Scientist: The target is a copper-type, NO-forming dissimilatory nitrite reductase apoprotein from a Bacteroidota bacterium, possibly just one domain: MKKPMMYALLLGGFIALQSCGGSTETKTEAPAATAVAKTETAPVQEEPFAAGKKIYMEKCIVCHQANGQGISGAFPSLAGSEFLLTNKVGAIAQTLNGAPGGSTIKGVKYSAPMPFQVDTKEDAVAVINFVLNSFGNKGGTVTLDDAKDIVINPRP

The starting minibinder has 81 residues: QKYSREELFRRAMRILRRIARKAGFSETAFLDQFKGFGNLEDAARALRALAEALREQYGLSEEEEEELIEAFIEEYRRRRQ

This is the structural model for those sequences.
């Protein structure tokens, strides 16, 4: 009873070594294993705009909703937003500094002010890139250079 | 006033968890949303707009709406101390 088990452990050790080395040797071809590893390390495996999506889900979704449609009478839709799509730098600034209430968009009045949502230009650019390319938008992208002249308001 | 601060917060979080399951957001995201206002008046305006919309969309009673507003105002003041 004991010797067969000890025997199996030794064979298992060899097989495990061959599994690590030799099947990497299955030839490995390596290419299979290497290709898998390479694709796993490639940053493009993640969804585009993943950092911006995370910020949206943490900061924006309560008011603008999961579908980006906002809340009628209170918070505007991001889908097809003329402001967002034609004034991308202004959208970055609004994410950093907030906006007063009382806006009217396509004849609909939105009374709620928007608070600032993020503290860095990096985060503002990330979330604006996400919304420019979500909810049916095809708004392109923005960069930190686009935000270079934005002055971030003092925080309370 | 009718409830202690801790009890008021627990009641509000129960309401938010119910809404968050339906709407797909977290209750902590709701409370954190309003720290970005520089004064209570702007925060209260935004909260009233949001609470009225949530009442229409998710069946919040007027009493539940008032409890959310009261709990938020208390949390806003606490974070400013």
């Amino acid at each position: 009873m004991k010797k067969p088990m000890m025997y199996a452990l030794l064979l298992g050790g060899f097989i495990a070594l061959q599994s690590c080395g030799g099947s990497t040797e299955t030839k490995t071809e390596a290419p299979a294993a290497t290709a898998v590893a390479k694709t796993e390390t490639a940053p493009v495996q993640e969804e585009p705009f993943a950092a911006g999506k995370k910020i949206y889900m943490e900061k924006c979704i309560v008011c603008h909703q999961a579908n980006g449609q906002g809340i009628s009478g209170a918070f505007p839709s991001l889908a097809g937003s003329e402001f967002l799509l034609t004034n991308k730098v202004g959208a970055i600034a609004q994410t950093l500094n907030g906006a007063p209430g009382g806006s009217t968009i396509k004849g609909v009045k939105y009374s709620a002010p928007m608070p600032f949502q993020v503290d860095t230009k990096e985060d503002a650019v990330a979330v604006i890139n996400f919304v420019l390319n979500s909810f049916g938008n095809k708004g392109g992208t923005v960069t930190l250079d686009d935000a270079k002249d934005i002055v971030i308001n003092p925080r309370p | 006033q009718k409830y202690s601060r801790e009890e008021l917060f627990r009641r509000a979080m129960r309401i938010l968890r119910r809404i968050a399951r339906k709407a797909g957001f977290s209750e902590t995201a709701f409370l954190d949303q309003f720290k970005g206002f520089g004064n209570l008046e702007d925060a209260a305006r935004a909260l009233r707009a949001l609470a009225e919309a949530l009442r229409e969309q998710y069946g919040l009673s007027e009493e539940e709406e008032e409890e959310l507003i009261e709990a938020f105002i208390e949390e806003y003041r606490r974070r400013r101390q």

What is the site like?

Colleague: It combines a helical stretch of the target, Met57 to Cys63, with loops bearing Gln65, Ile71, Phe75 and Ser111 to Gln117. The starting binder cannot be placed there reliably. All structures and outcomes here come from computation, not from an assay.

Scientist: Judge the binder's Phe37Tyr/Gly38Ala variant: does binding drop?

Colleague: No, predicted binding holds about steady. Neither version of this loop gives a dependable pose, so there are no contacts to compare. The starting design stays.

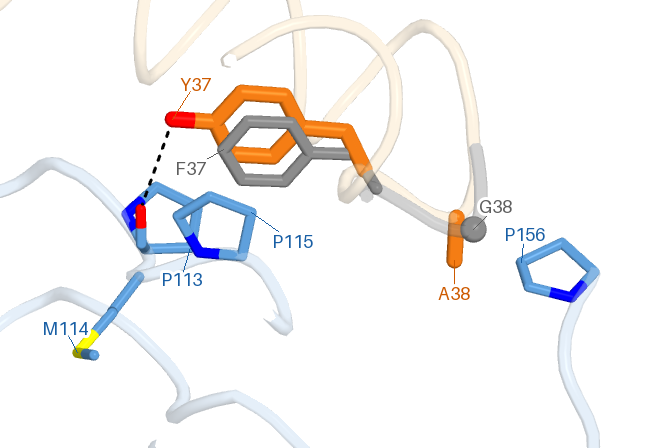
Phe37Tyr/Gly38Ala near target Pro113, Met114 and Pro115, with old side chains gray, new ones orange and target residues blue. The close-ups each come from a single predicted structure, whose polar contacts are dashed; a bond that most other predictions lack is treated as absent in the text.

Scientist: Any binding benefit from Asp32Asn/Gln57Leu?

Colleague: Yes, a predicted benefit, making this the best design so far. The binder now settles into place: Asn32 in helix 2 hydrogen-bonds to the backbone of target Glu58, and Leu57 in helix 3 rests against target Ile71. Removing a negative charge near glutamate and adding hydrophobic contact could both help.

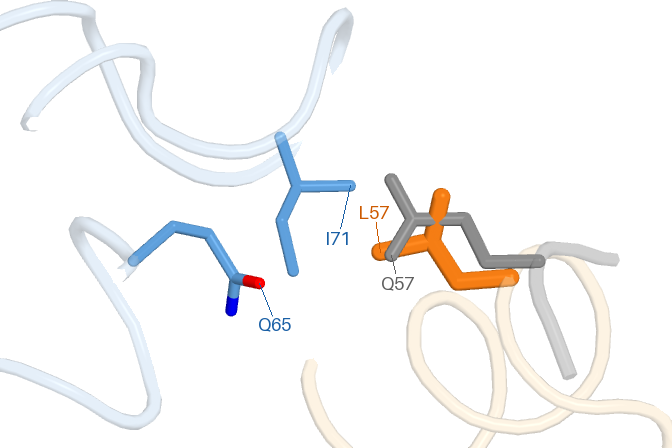
Gln57Leu with target Gln65 and Ile71.

Scientist: If we swap in Gly36Asn, does the binder hold on any differently?

Colleague: Not really; the prediction is much as before, so glycine stays. This loop position already bonds backbone to backbone with target Phe116. Asparagine also bonds to that backbone and adds packing, while binder Phe37 reaches target Met114, without evident gain.

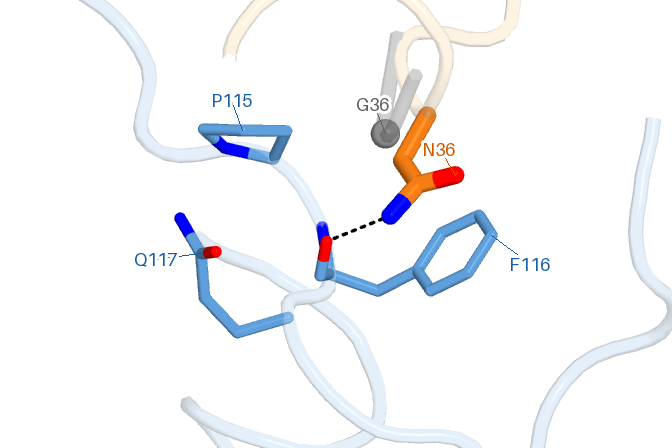
Gly36Asn with target Pro115, Phe116 and Gln117.

Scientist: True or false: with Gln33Gly/Ala53Ile, binding falls below that of the best design so far.

Colleague: True, it is predicted to bind less well, and its placement becomes uncertain. Glycine removes the side chain that hydrogen-bonds to target Gln117 and the Lys59 backbone, and may loosen helix 2. Isoleucine may crowd target Ile71, where alanine fits. Neither is kept.

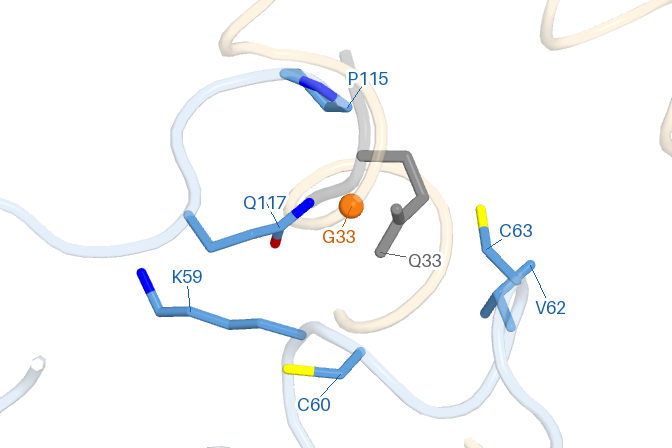
Gln33Gly with target Lys59, Val62 and Gln117.

Scientist: Judge Ser26Thr/Ala49Ile: does binding drop?

Colleague: No, predicted binding climbs, and both carry forward. Alanine at 49 only grazes target Phe75 and Ala112; isoleucine packs against both and Ala74, plausibly filling a hydrophobic gap. Position 26 makes no lasting contact either way, though it could act indirectly. Binder Ala29 loses touch with target Glu58.

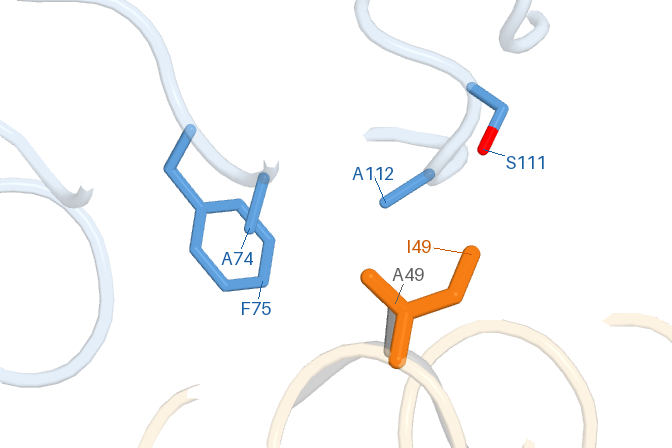
Ala49Ile with target Ala74, Phe75 and Ala112.

Scientist: Any benefit from Ile19Val/Ala46Leu?

Colleague: Yes, a computed benefit, so both stay. Alanine at 46 meets only target Pro113, whereas leucine also reaches Phe75 and Pro115, whose rings suit a larger nonpolar partner. Helix 2 gains contacts too, including Gln33's hydrogen bond to target Gln117. Position 19 stays off the interface, and its share is unknown.

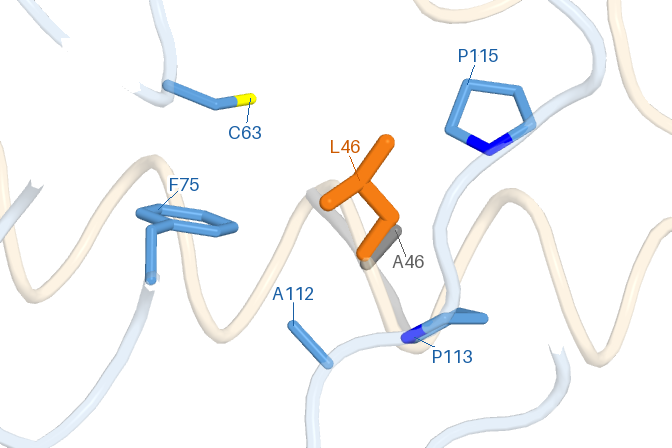
Ala46Leu with target Phe75, Pro113 and Pro115.

Scientist: With Phe25Tyr swapped in, does the hold change?

Colleague: Yes, the modelled hold weakens, so phenylalanine stays. Both rings lie against target Ile61 and Val62, and the added hydroxyl may suit that greasy patch poorly. Binder Arg45 also loses its hydrogen bond to the backbone of target Ser111.

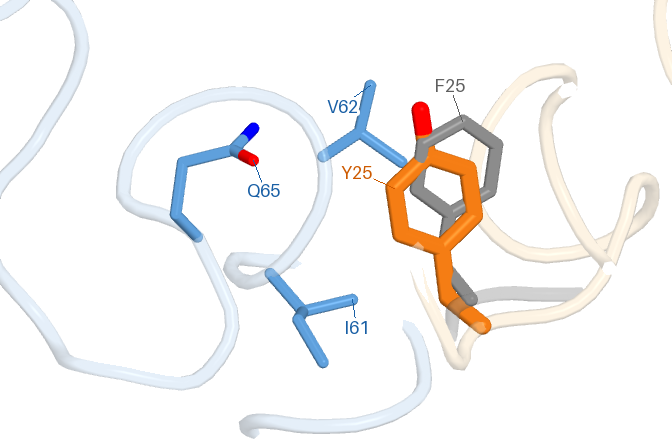
Phe25Tyr with target Ile61, Val62 and Gln65.

Scientist: True or false: Phe30Ile/Leu57Ala binds less well than the best design so far.

Colleague: True, as predicted by the model, so both are dropped. Position 30 still meets target Val62, but alanine at 57 no longer reaches target Ile71, and the same Arg45 bond disappears. Reduced packing is a plausible cause, though either mutation could be responsible.

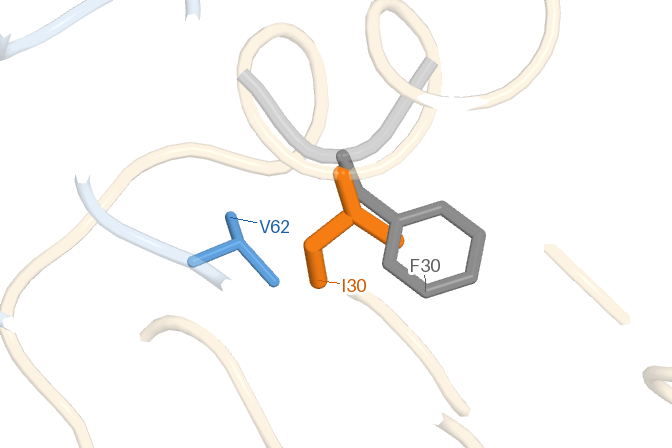
Phe30Ile with target Val62.

Scientist: Judge Phe25Ile/Asp42Arg: does binding drop?

Colleague: Yes, predicted binding drops steeply, and neither stays. Isoleucine still touches target Ile61 and Val62, while position 42 goes from skimming target Pro113 to lying against Pro100. Binder Arg45 gains a bond to that proline's backbone, but Gln33 loses target Gln117, and binder Lys35 nears target Lys59. Those like charges may repel.

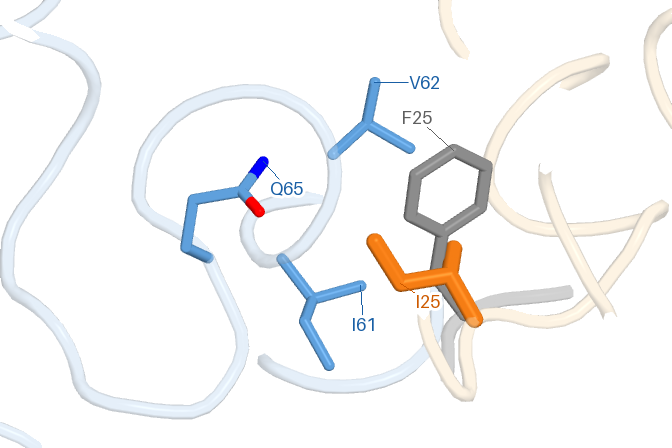
Phe25Ile with target Ile61, Val62 and Gln65.

Scientist: Any benefit from Phe37Gly/Asp42Asn?

Colleague: None. The pair is a severe predicted liability, leaves no reliable pose, and is discarded. Binder Phe37 covers target Pro113, Met114 and Pro115, whereas Asp42 only brushes Pro113. Losing the ring seems the likelier cause, but this step cannot separate them.

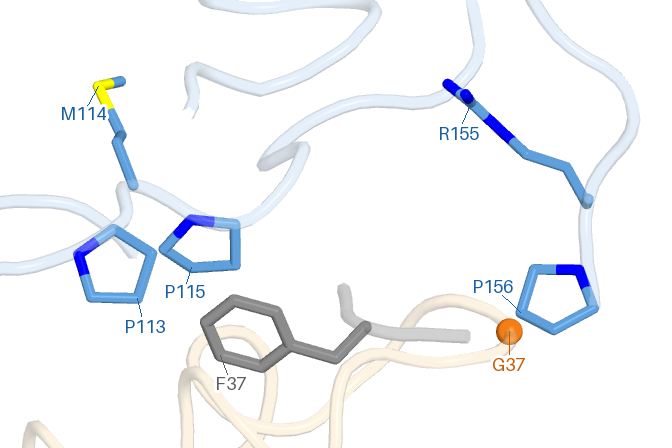
Phe37Gly overlaid on the earlier pose, with target Pro113, Met114 and Pro115.

Scientist: If we swap in Gly36Glu/Leu46Asn, is the hold any different?

Colleague: Yes, it is expected to be far weaker, with no trustworthy placement, so neither is kept. Asparagine puts a polar amide where leucine nestles among target Phe75, Pro113 and Pro115. Glutamate adds bulk and charge where glycine skims target Pro115 and Phe116. Either could hurt.

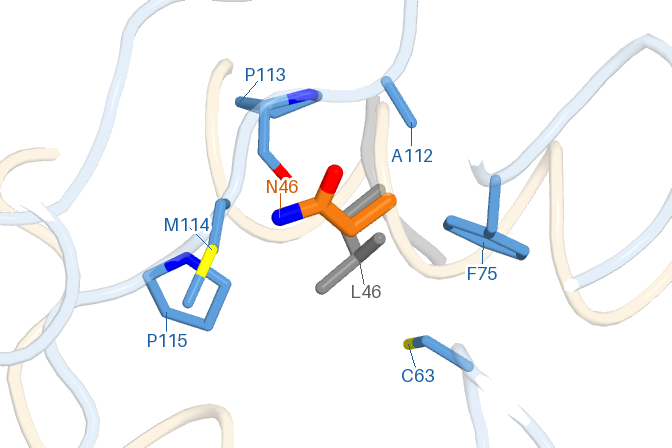
Leu46Asn overlaid on the earlier pose, with target Phe75, Pro113 and Pro115.

Scientist: True or false: Ser4Pro/Gly36Asn weakens binding.

Colleague: False; predicted binding improves, and both carry forward. Asparagine replaces glycine's glancing contact with packing against target Phe116 and a hydrogen bond to its backbone, although binder Asn32 stops packing against target Lys59. Position 4 has no consistent contact. Since Gly36Asn alone is neutral in the earlier design, the gain may depend on proline or on the intervening mutations.

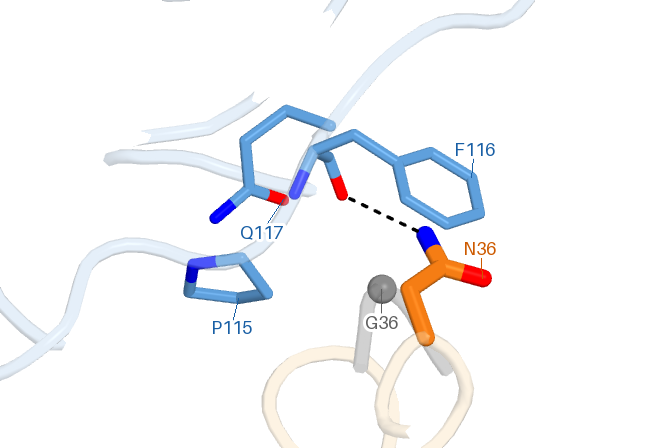
Gly36Asn with target Pro115, Phe116 and Gln117.

Scientist: Judge Gly38Phe/Leu50Ile: does binding drop?

Colleague: Yes, computed binding drops, and both are set aside. Phenylalanine firms up a faint contact with target Pro156 and adds Phe116. Isoleucine keeps target Val62 and Phe75 and adds Cys63. These contacts don't explain the loss; replacing a flexible loop glycine or putting a beta-branched residue in a helix might cause strain.

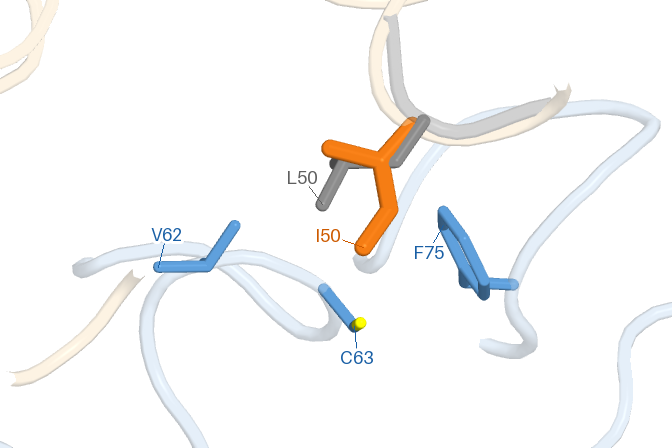
Leu50Ile with target Val62, Cys63 and Phe75.

Scientist: Any benefit from Leu57Lys?

Colleague: Yes, a predicted benefit, and lysine stays. Leucine's packing against target Ile71 gives way to light contact with Gln65, Gly70 and Ile71, which hardly explains the gain. Perhaps this spot is partly exposed and suits a long chain with a charged tip.

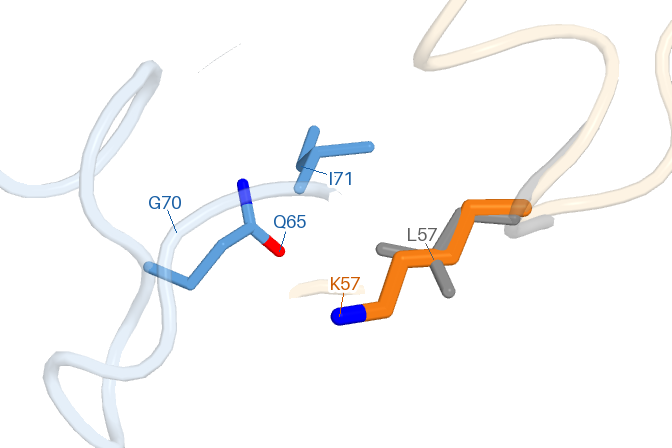
Leu57Lys with target Gln65, Gly70 and Ile71.

Scientist: Does swapping in Gln33Glu change the hold?

Colleague: Yes, the predicted hold is far weaker, so glutamine stays. It hydrogen-bonds to target Gln117 and the Lys59 backbone and lies against Val62; glutamate just meets target Cys63. The shapes are similar, but a carboxylate cannot donate a hydrogen bond, and its charge is probably costly to bury.

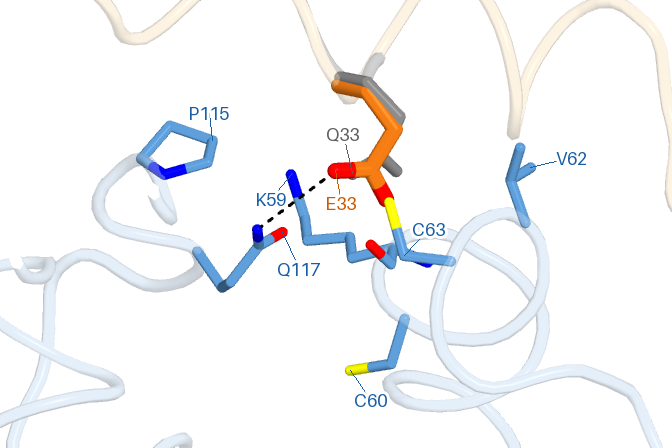
Gln33Glu with target Lys59, Val62, Cys63 and Gln117.

Scientist: True or false: with Ile49Val, the binder no longer binds as well.

Colleague: False; it is predicted to bind better, and valine is kept. Both residues contact target Ala74, Phe75 and Ala112, while binder Arg45 loses a bond to the backbone of target Pro100. The contacts offer no clear reason, though the smaller side chain may fit more comfortably.

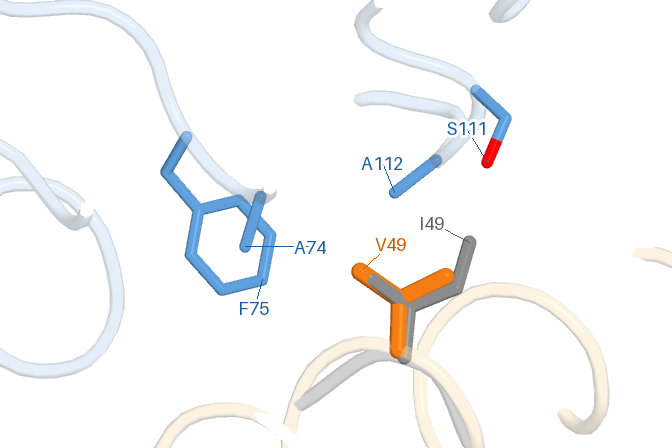
Ile49Val with target Ala74, Phe75 and Ala112.

Scientist: Judge Phe25Met/Ala29Val: does binding drop?

Colleague: Yes, modelled binding falls sharply, so neither stays. Methionine retains target Ile61 and Val62, and valine touches Val62 as well as Glu58. But binder Asn32 and Gln33 lose their hydrogen bonds to target Glu58 and Gln117, respectively. Extra bulk at 29 may displace helix 2, or the missing ring may matter.

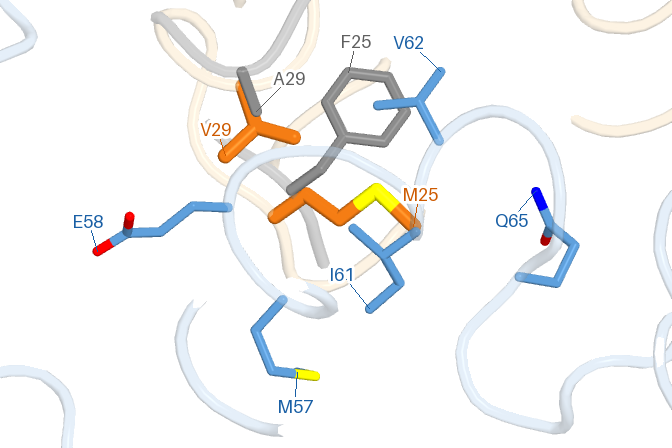
Phe25Met/Ala29Val with target Glu58, Ile61 and Val62.

Scientist: Any benefit from Asn36Met/Phe37Val?

Colleague: None. It's a predicted liability and is dropped. Methionine touches target Phe116 without asparagine's hydrogen bond, and valine keeps target Pro115 but loses Pro113. Binder Asp42 picks up that proline, apparently without compensating.

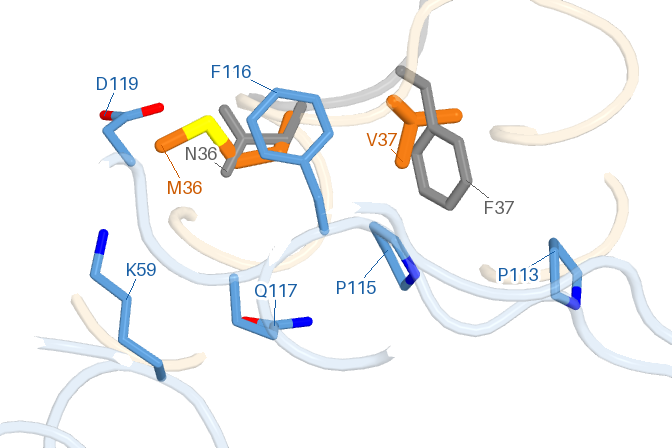
Asn36Met/Phe37Val with target Pro113, Pro115 and Phe116.

Scientist: Which design is best overall?

Colleague: The one from the Ile49Val step, with a confidently modelled interface and far better predicted binding than the start. It carries Ser4Pro/Ile19Val/Ser26Thr/Asp32Asn/Gly36Asn/Ala46Leu/Ala49Val/Gln57Lys.

Its sequence is: QKYPREELFRRAMRILRRVARKAGFTETAFLNQFKNFGNLEDAARLLRVLAEALREKYGLSEEEEEELIEAFIEEYRRRRQ

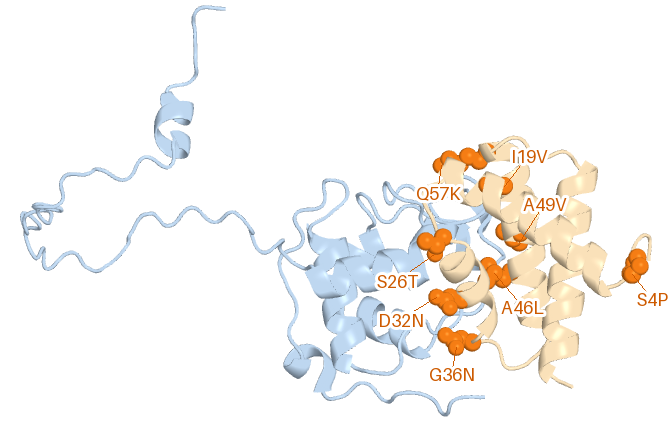
The final complex, with target pale blue, binder pale orange and side chains that differ from the start as orange spheres.

Scientist: So what does this target want from a binder?

Colleague: The predictions favor well-fitted hydrophobic side chains. Binder Leu46, Val49 and Leu50 surround target Phe75, and binder Phe37 covers target Pro113 and Pro115. Binder Phe25 and Phe30 share target Val62, while small Ala29 and Ala53 sit against target Glu58 and Ile71.

They also favor neutral amides at binder positions 32, 33 and 36, bonding to the target backbone at Glu58, Lys59 and Phe116. Gln33, which also bonds to target Gln117, has the clearest individual support. In the final model, binder Lys57 and Tyr58 add hydrogen bonds to target Gln65.

Single mutations argue against glutamate at 33 and tyrosine at 25, and prefer valine to isoleucine at 49 and lysine to leucine at 57. Paired mutations warn, less certainly, against removing the rings at 25, 30 or 37, making 46 polar, or enlarging 29, 38, 42 or 53. Extra contact alone does not ensure better predicted binding, especially when hydrogen bonds are lost along the way.